The target is a bacterial protein containing a conserved cupin 2 barrel domain. The site runs along a strand from a valine-serine pair to an aspartate, continues into the loop that follows, and is flanked by glutamates from a nearby helix and a second strand.

Target sequence: MELSERCIQTLEKEGFVSVYETQDAPGAIYEEHKHEGKVTLFVTEGLFEITLLGQNKHLVTGDRVDIPKDTPYSAVVGPNGCQLVVGEMVDGDF

The binder is an antibody Fv, which starts as: VH: EVQLVQSGAEVKKPGSSVKVSCKASGGTFSNQYFSWVRQAPGQGLEWMGVILPLNGDTNYAQKFQGRVTITADESTSTAYMELSSLRSEDTAVYYCARDYGGRVYGPLEYWGQGTLVTVSS VL: NFMLTQPHSVSESPGKTVTISCTRSSGSIRRAPVQWYQQRPGSAPTTVIYEFRKRASGVPDRFSGSIDSSSNSASLTISGLKTEDEADYYCQSGDLKENVMVFGGGTKLTVL

Every structure here is a model, so read each effect on binding as a prediction and not a measurement. Numbering is sequential along each chain; antibody residues are marked VH or VL, and unmarked residues belong to the target.

At the outset, CDR-H3 makes main-chain hydrogen bonds from VH Gly102 to Ala25 and from VH Val104 to Gln23, while VH Arg103 pairs with Asp24. VL Pro33, VL Glu51 and VL Phe52 gather around Tyr20. This Fv is the working design until a mutant improves on it.

The predicted outcome for VH Arg103Asn/VL Arg31Lys/VL Pro33Lys/VL Glu51Trp, against the working design, is a large loss. The mutant cannot be placed reliably, so only the old contacts guide us. VH Arg103 lay against Thr22 and bonded to Asp24 and Tyr30, a span that a short, neutral asparagine is unlikely to cover. Two larger side chains may also crowd Tyr20.

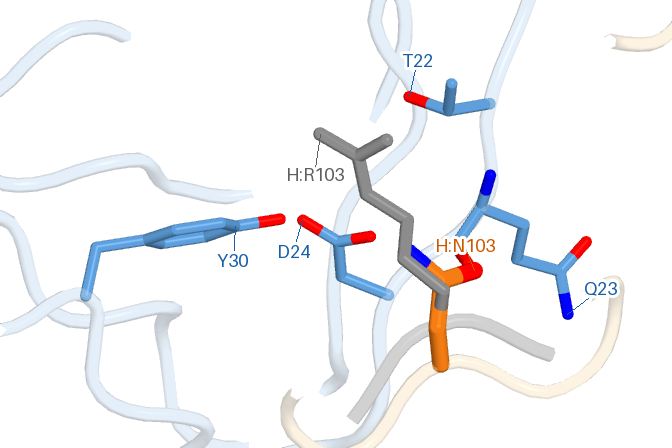
VH Arg103Asn is overlaid on the earlier pose near Thr22, Asp24 and Tyr30, with the old side chain gray, the new one orange and target residues blue. Throughout, dashed lines are the polar contacts of just the one model drawn; the text goes by what most predictions agree on, which may be fewer bonds.

When VH Tyr33Trp/VH Arg103Gly/VL Arg30Lys/VL Arg55Tyr is introduced, the complex is predicted to be much weaker. No dependable binding geometry emerges. Glycine removes the side chain that paired with Asp24, a plausible cause, although the contacts of VH Tyr33 with Ala25 and VL Arg30 with Glu12 are also in play.

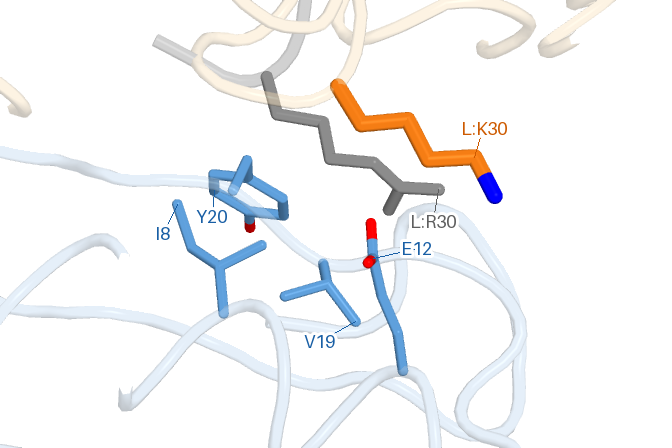
VL Arg30Lys is shown with Ile8, Glu12, Val19 and Tyr20.

For VH Leu52Thr/VH Gly101Leu/VL Arg30Phe/VL Arg31Ser, the computed verdict is strongly detrimental. The new contacts are uncertain. Phenylalanine cannot reproduce the salt bridge from VL Arg30 to Glu12, and threonine offers less nonpolar surface than VH Leu52 did to Ala25 and Pro26; either could contribute.

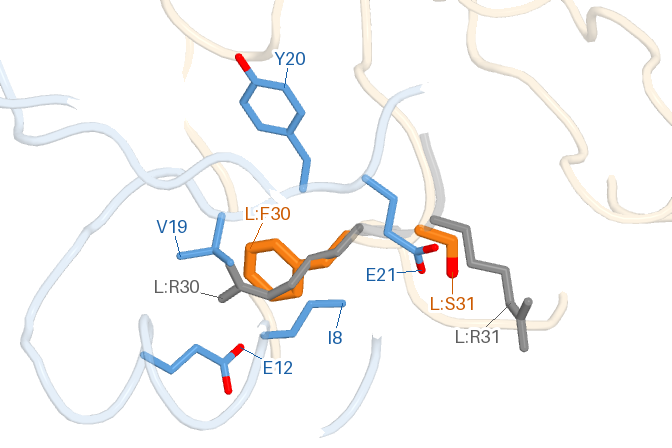
VL Arg30Phe/VL Arg31Ser is overlaid on the earlier pose beside Glu12, Tyr20 and Glu21.

One would expect VH Gly102Thr to bind more weakly than the working design. The main-chain bond to Ala25 survives and the threonine adds a contact with Ala28, but VL Arg30 no longer rests against Glu12. A branched side chain in this part of CDR-H3 may shift how the whole Fv sits, at a cost greater than the local gain.

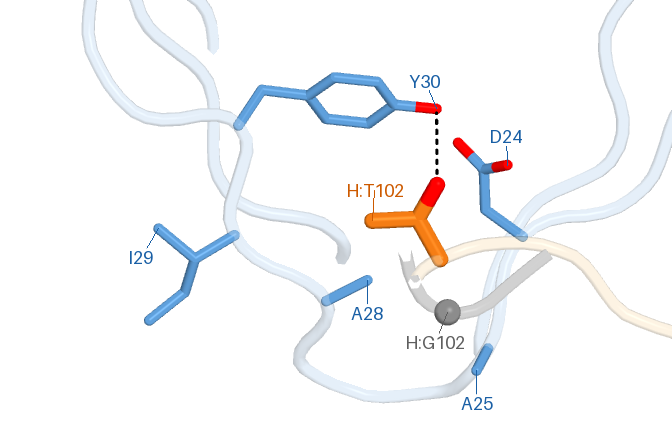
VH Gly102Thr is shown with Asp24, Ala25, Ala28 and Tyr30.

With VL Phe52Thr, the modelled hold on the target is neither tighter nor looser. This CDR-L2 residue gives up its contact with Tyr20 and merely grazes Ser18. Elsewhere, VL Lys54 gains a hydrogen bond to His35 and VH Leu52 leaves Pro26. The changes may offset one another, and the working design keeps its phenylalanine.

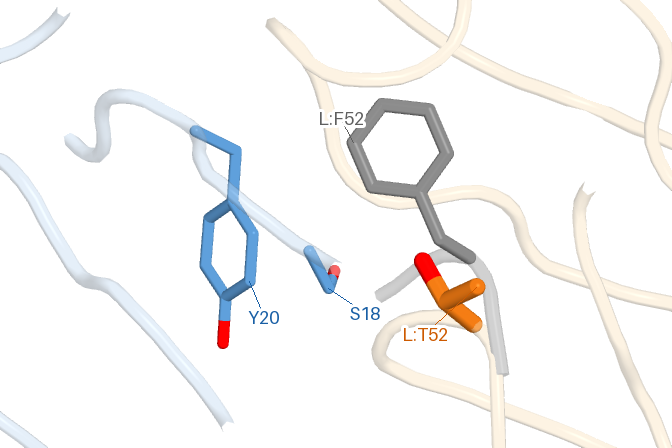
VL Phe52Thr is shown beside Ser18 and Tyr20.

Relative to the working design, VH Tyr33Asp/VH Arg103Asp/VL Glu51Gly/VL Lys54Asn gives a large predicted loss. There is no trustworthy complex to inspect, but the mutations remove the positive partners of Asp24 and Glu88, along with a hydrogen bond to Tyr20. Two new aspartates facing an acidic site probably make matters worse.

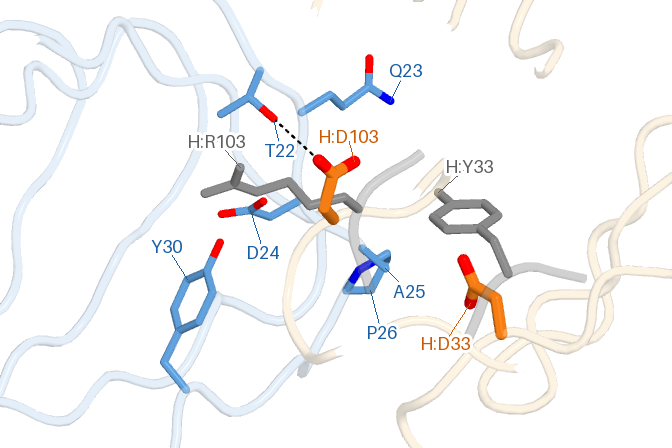
VH Tyr33Asp/VH Arg103Asp is shown with Thr22, Asp24, Ala25 and Tyr30.

Introducing VH Asn31Phe/VH Gly102Ser/VL Arg53Gly/VL Leu96Asp makes the predicted complex far weaker. Its arrangement is unresolved. Phenylalanine lacks the polar side chain with which VH Asn31 bonded to the Gly27 backbone, and aspartate puts a negative charge where VL Leu96 lay against Glu21. Both are reasonable suspects.

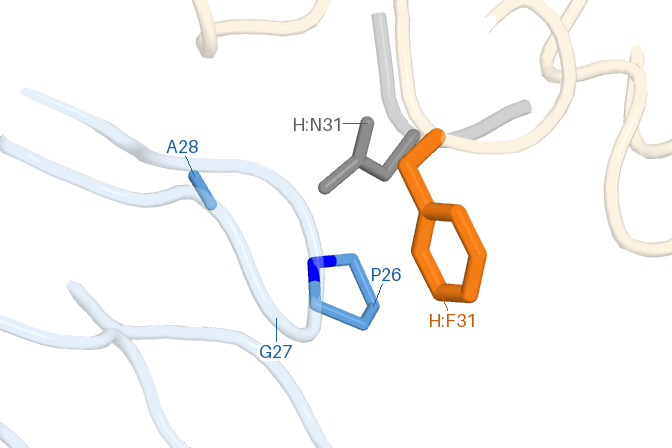
VH Asn31Phe is overlaid on the earlier pose next to Pro26, Gly27 and Ala28.

The prediction for VH Gly102Arg/VL Arg30Ile/VL Arg31Asn/VL Arg55Tyr is strongly unfavorable. The Fv finds no convincing placement. Arginine may be too bulky where VH Gly102 approached Ala25, and isoleucine at VL 30 has no charge to offer Glu12. VL Arg31 and VL Arg55 had little or no target contact to lose.

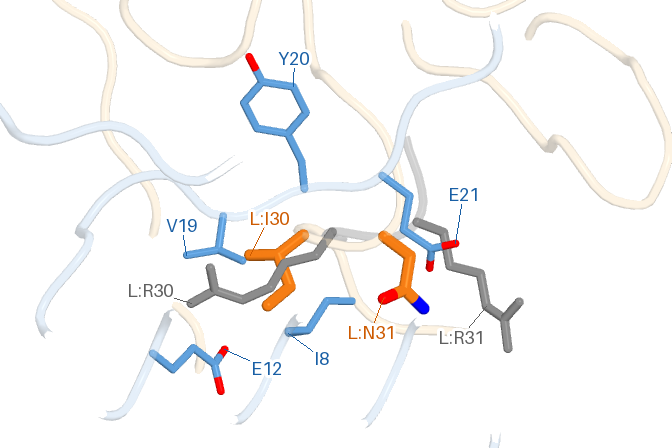
VL Arg30Ile/VL Arg31Asn is overlaid on the earlier pose near Ile8, Glu12 and Glu21.

VL Leu96Tyr would be expected to bind less tightly than the working design. From CDR-L3, the tyrosine covers Glu21, Thr22 and Gln23 just as the leucine did. The larger ring finds no new partner, and the contacts do not explain the loss.

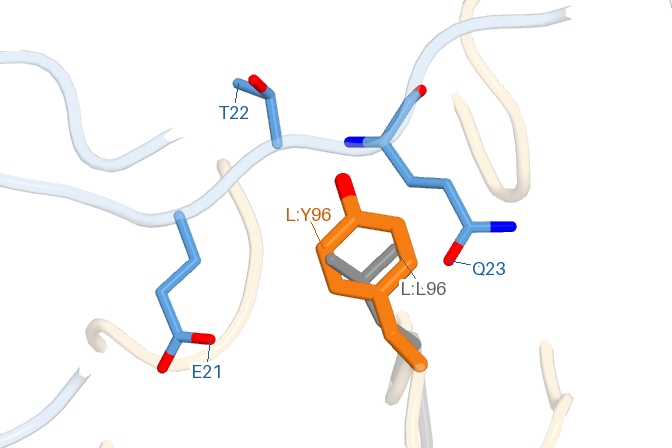
VL Leu96Tyr is shown against Glu21, Thr22 and Gln23.

The mutation VL Phe52Met loosens the predicted hold. Methionine still lies against Tyr20. VH Arg103 gains packing with Tyr30 and VL Arg31 a salt bridge to Glu2, while VL Leu96 loses Thr22. Since threonine is tolerated here, losing the aromatic ring is not a sufficient explanation, and the cause remains unclear.

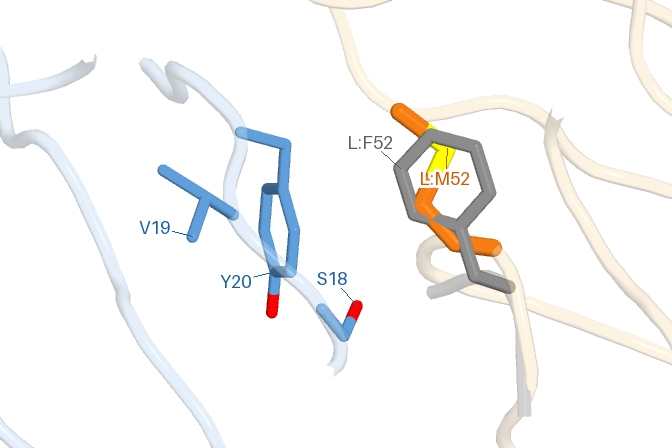
VL Phe52Met is shown with Ser18, Val19 and Tyr20.

For VH Gly102Asp/VH Arg103Trp/VL Arg30Glu/VL Glu51Arg, the computed outcome is a large loss against the working design. No reliable geometry is available. Arginine at VL 51 might have relieved the like-charge approach to Glu88, but Asp24 loses its partner and Glu12 would now face another glutamate. Any benefit is hidden in the combination.

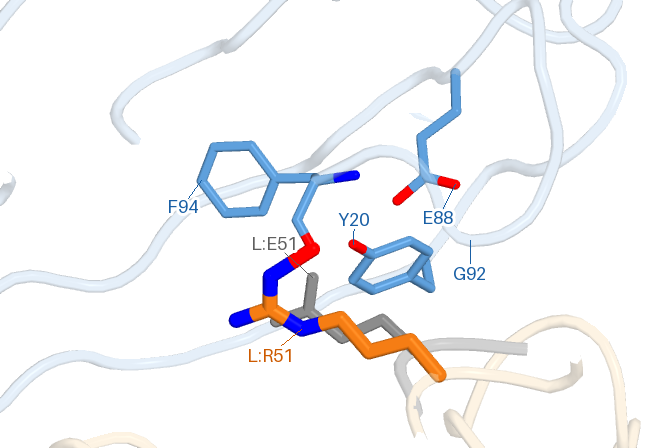
VL Glu51Arg is shown with Tyr20, Glu88, Gly92 and Phe94.

When VL Arg30Tyr/VL Arg31Ser/VL Phe52Leu/VL Leu96Ser goes in, the modelled complex is much weaker. The binding mode becomes uncertain even with VH untouched. Removing two positive charges near Glu12 and Glu21, while shrinking the side chains that covered Tyr20 through Gln23, probably takes away too much VL support.

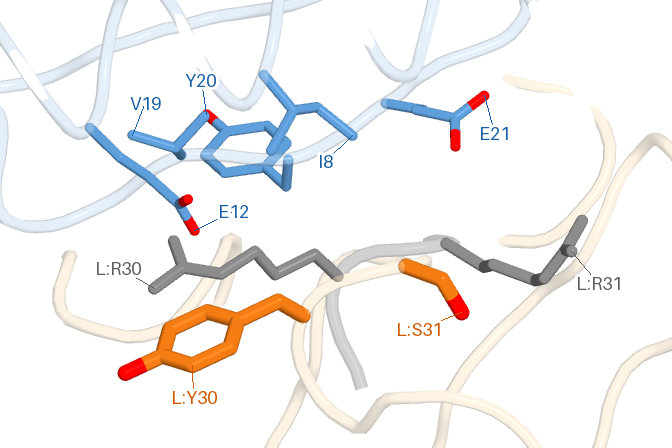
VL Arg30Tyr/VL Arg31Ser is overlaid on the earlier pose with Glu12, Val19 and Glu21.

The computed verdict on VH Arg103Thr/VL Arg31Glu/VL Pro33Tyr/VL Arg55Glu is severely detrimental. Without a credible pose, I can only infer why. Three arginines disappear, including the partner of Asp24, a glutamate arrives near Glu21, and a bulky tyrosine replaces the compact proline beside Tyr20.

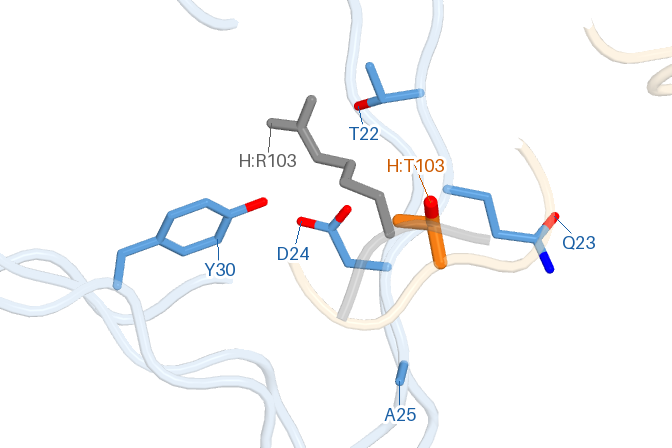
VH Arg103Thr is overlaid on the earlier pose beside Thr22, Asp24 and Tyr30.

One would expect VH Asn31His to bind more tightly than the working design. In CDR-H1, the asparagine bonded to the Gly27 backbone; histidine bonds to the Pro26 backbone and rests against Gly27. The main chain of VH Gly102 also gains a hydrogen bond to Tyr30. A flat, polar ring seems to suit this loop because it can both bond and pack. This mutant becomes the working design.

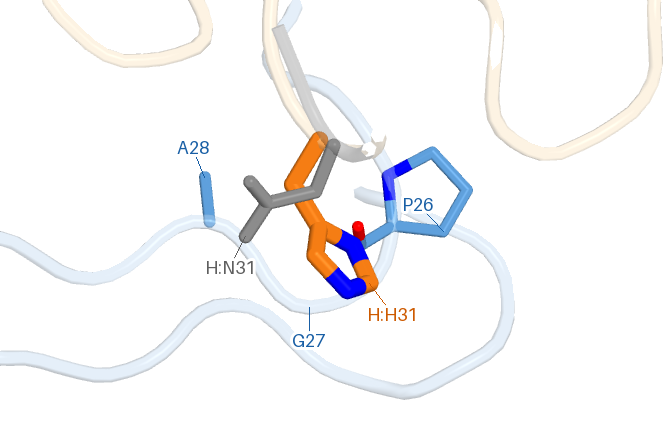
VH Asn31His is shown with Pro26, Gly27 and Ala28.

With VH Tyr33Phe/VH Leu54Phe/VL Arg30Lys/VL Leu96Gly, the predicted hold is far looser. VL Arg30, which in the current working design bonds to the Val17 backbone, gives way to a lysine that pairs with Glu12 and makes a main-chain bond to Glu21. VH Phe33 keeps Ala25, and VH Tyr105 picks up Gln23.

However, VL Gly96 surrenders nearly all the packing along Glu21 to Gln23, and VH Phe54 only brushes Pro26, where leucine sat firmly. The links from VH Gly102 to Tyr30 and VL Lys97 to Glu2 also go. The lost packing is a likely cause, though no single mutation is isolated.

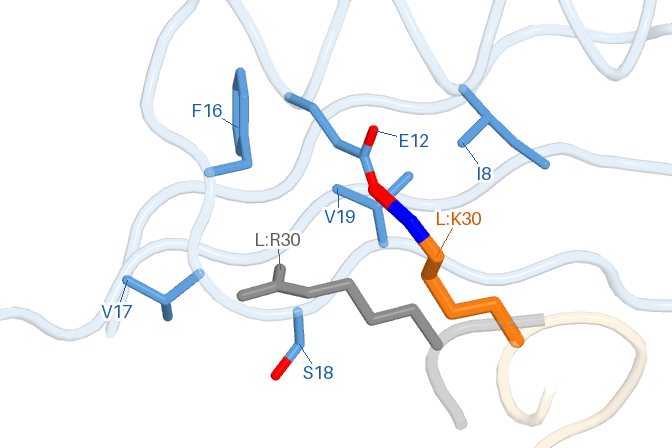
VL Arg30Lys is shown near Ile8, Glu12, Val17 and Val19.

The predicted outcome for VL Ala56Pro, compared with the working design, is a wash. Neither residue makes a lasting contact with the target, which fits the lack of effect. The mutation is not carried forward.

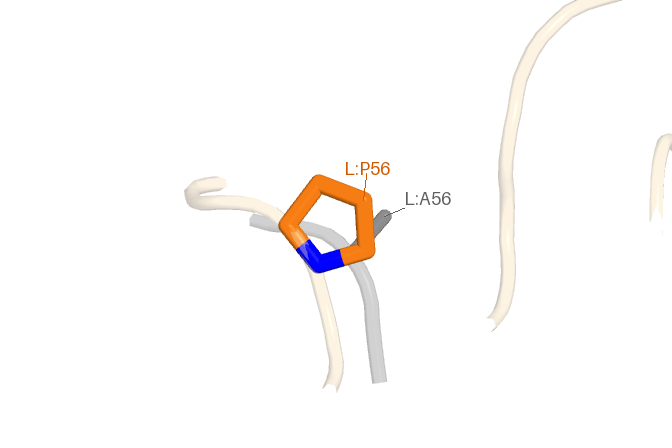
VL Ala56Pro is shown with no target residue close enough to draw.

When VH Tyr33Asn/VH Tyr100Leu/VH Val104Glu/VL Arg30Lys is introduced, the complex is predicted to be tighter. VH Glu104 keeps the valine's main-chain bond and packing with Gln23, adds a side-chain hydrogen bond to it, and extends over Asp24 and Ala25. Its length and polar tip appear to suit the end of the strand despite its charge. VL Lys30 again trades Val17 for Glu12 and the Glu21 backbone, and VL Pro33 gains Thr22.

In exchange, VH Asn33 scarcely reaches Ala25, VH Leu100 loses a marginal contact with Tyr30, VH His31 leaves Pro26 and Gly27, and VL Leu96 leaves Glu21. The new polar contacts plausibly outweigh these losses, but the credit belongs to the set, especially as VL Arg30Lys also appears in two much poorer mutants. All four mutations are kept.

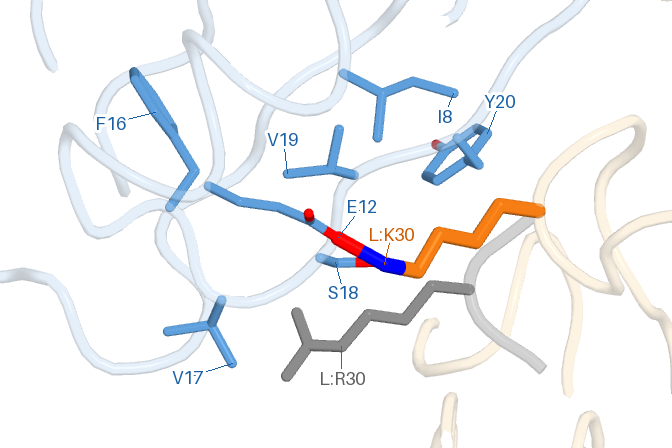
VL Arg30Lys is shown among Glu12, Val17, Val19 and Tyr20.

The best design overall is therefore VH Asn31His/VH Tyr33Asn/VH Tyr100Leu/VH Val104Glu/VL Arg30Lys. It is predicted to bind far better than the starting Fv, and its interface is modelled with confidence.

Final sequence: VH: EVQLVQSGAEVKKPGSSVKVSCKASGGTFSHQNFSWVRQAPGQGLEWMGVILPLNGDTNYAQKFQGRVTITADESTSTAYMELSSLRSEDTAVYYCARDLGGREYGPLEYWGQGTLVTVSS VL: NFMLTQPHSVSESPGKTVTISCTRSSGSIKRAPVQWYQQRPGSAPTTVIYEFRKRASGVPDRFSGSIDSSSNSASLTISGLKTEDEADYYCQSGDLKENVMVFGGGTKLTVL

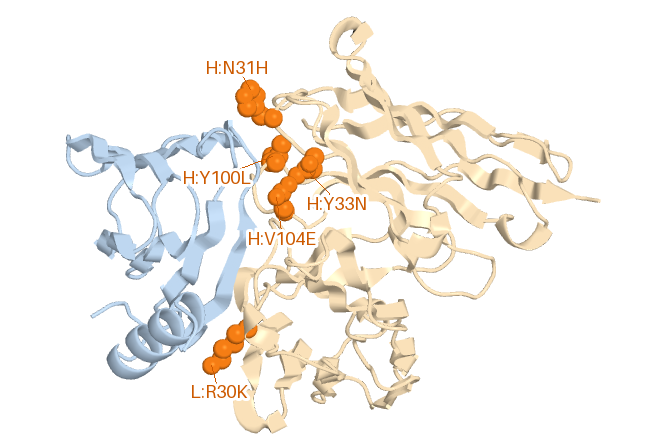
The whole final complex is shown with the target pale blue, the binder pale orange and the side chains that differ from the start as orange spheres.

The predictions favor a binder whose CDR-H3 backbone bonds to Gln23 and Ala25, with glycine at VH 102, arginine at VH 103 for Asp24 and, in the combination tested, glutamate at VH 104. At the target's loop they favor histidine at VH 31, the one gain traced to a single mutation, which ends up against Ile29, while VH Leu52 covers Pro26. On the VL side, the favored design surrounds Tyr20 with VL Pro33, VL Glu51 and VL Phe52, although threonine does about as well at the last position, and lays VL Leu96 over Thr22 and Gln23. Positive side chains meet the surrounding acids: VL Lys30 at Glu12, VL Arg31 at Glu2 and Glu21, VL Lys54 at Glu88 and VL Lys97 at Glu2.

Single mutants argue against threonine at VH 102, methionine at VL 52 and tyrosine at VL 96. Less directly, because the evidence comes from combined mutations, the predictions discourage replacing VH Arg103, removing the positive charge at VL 30, or making VL 96 small or acidic.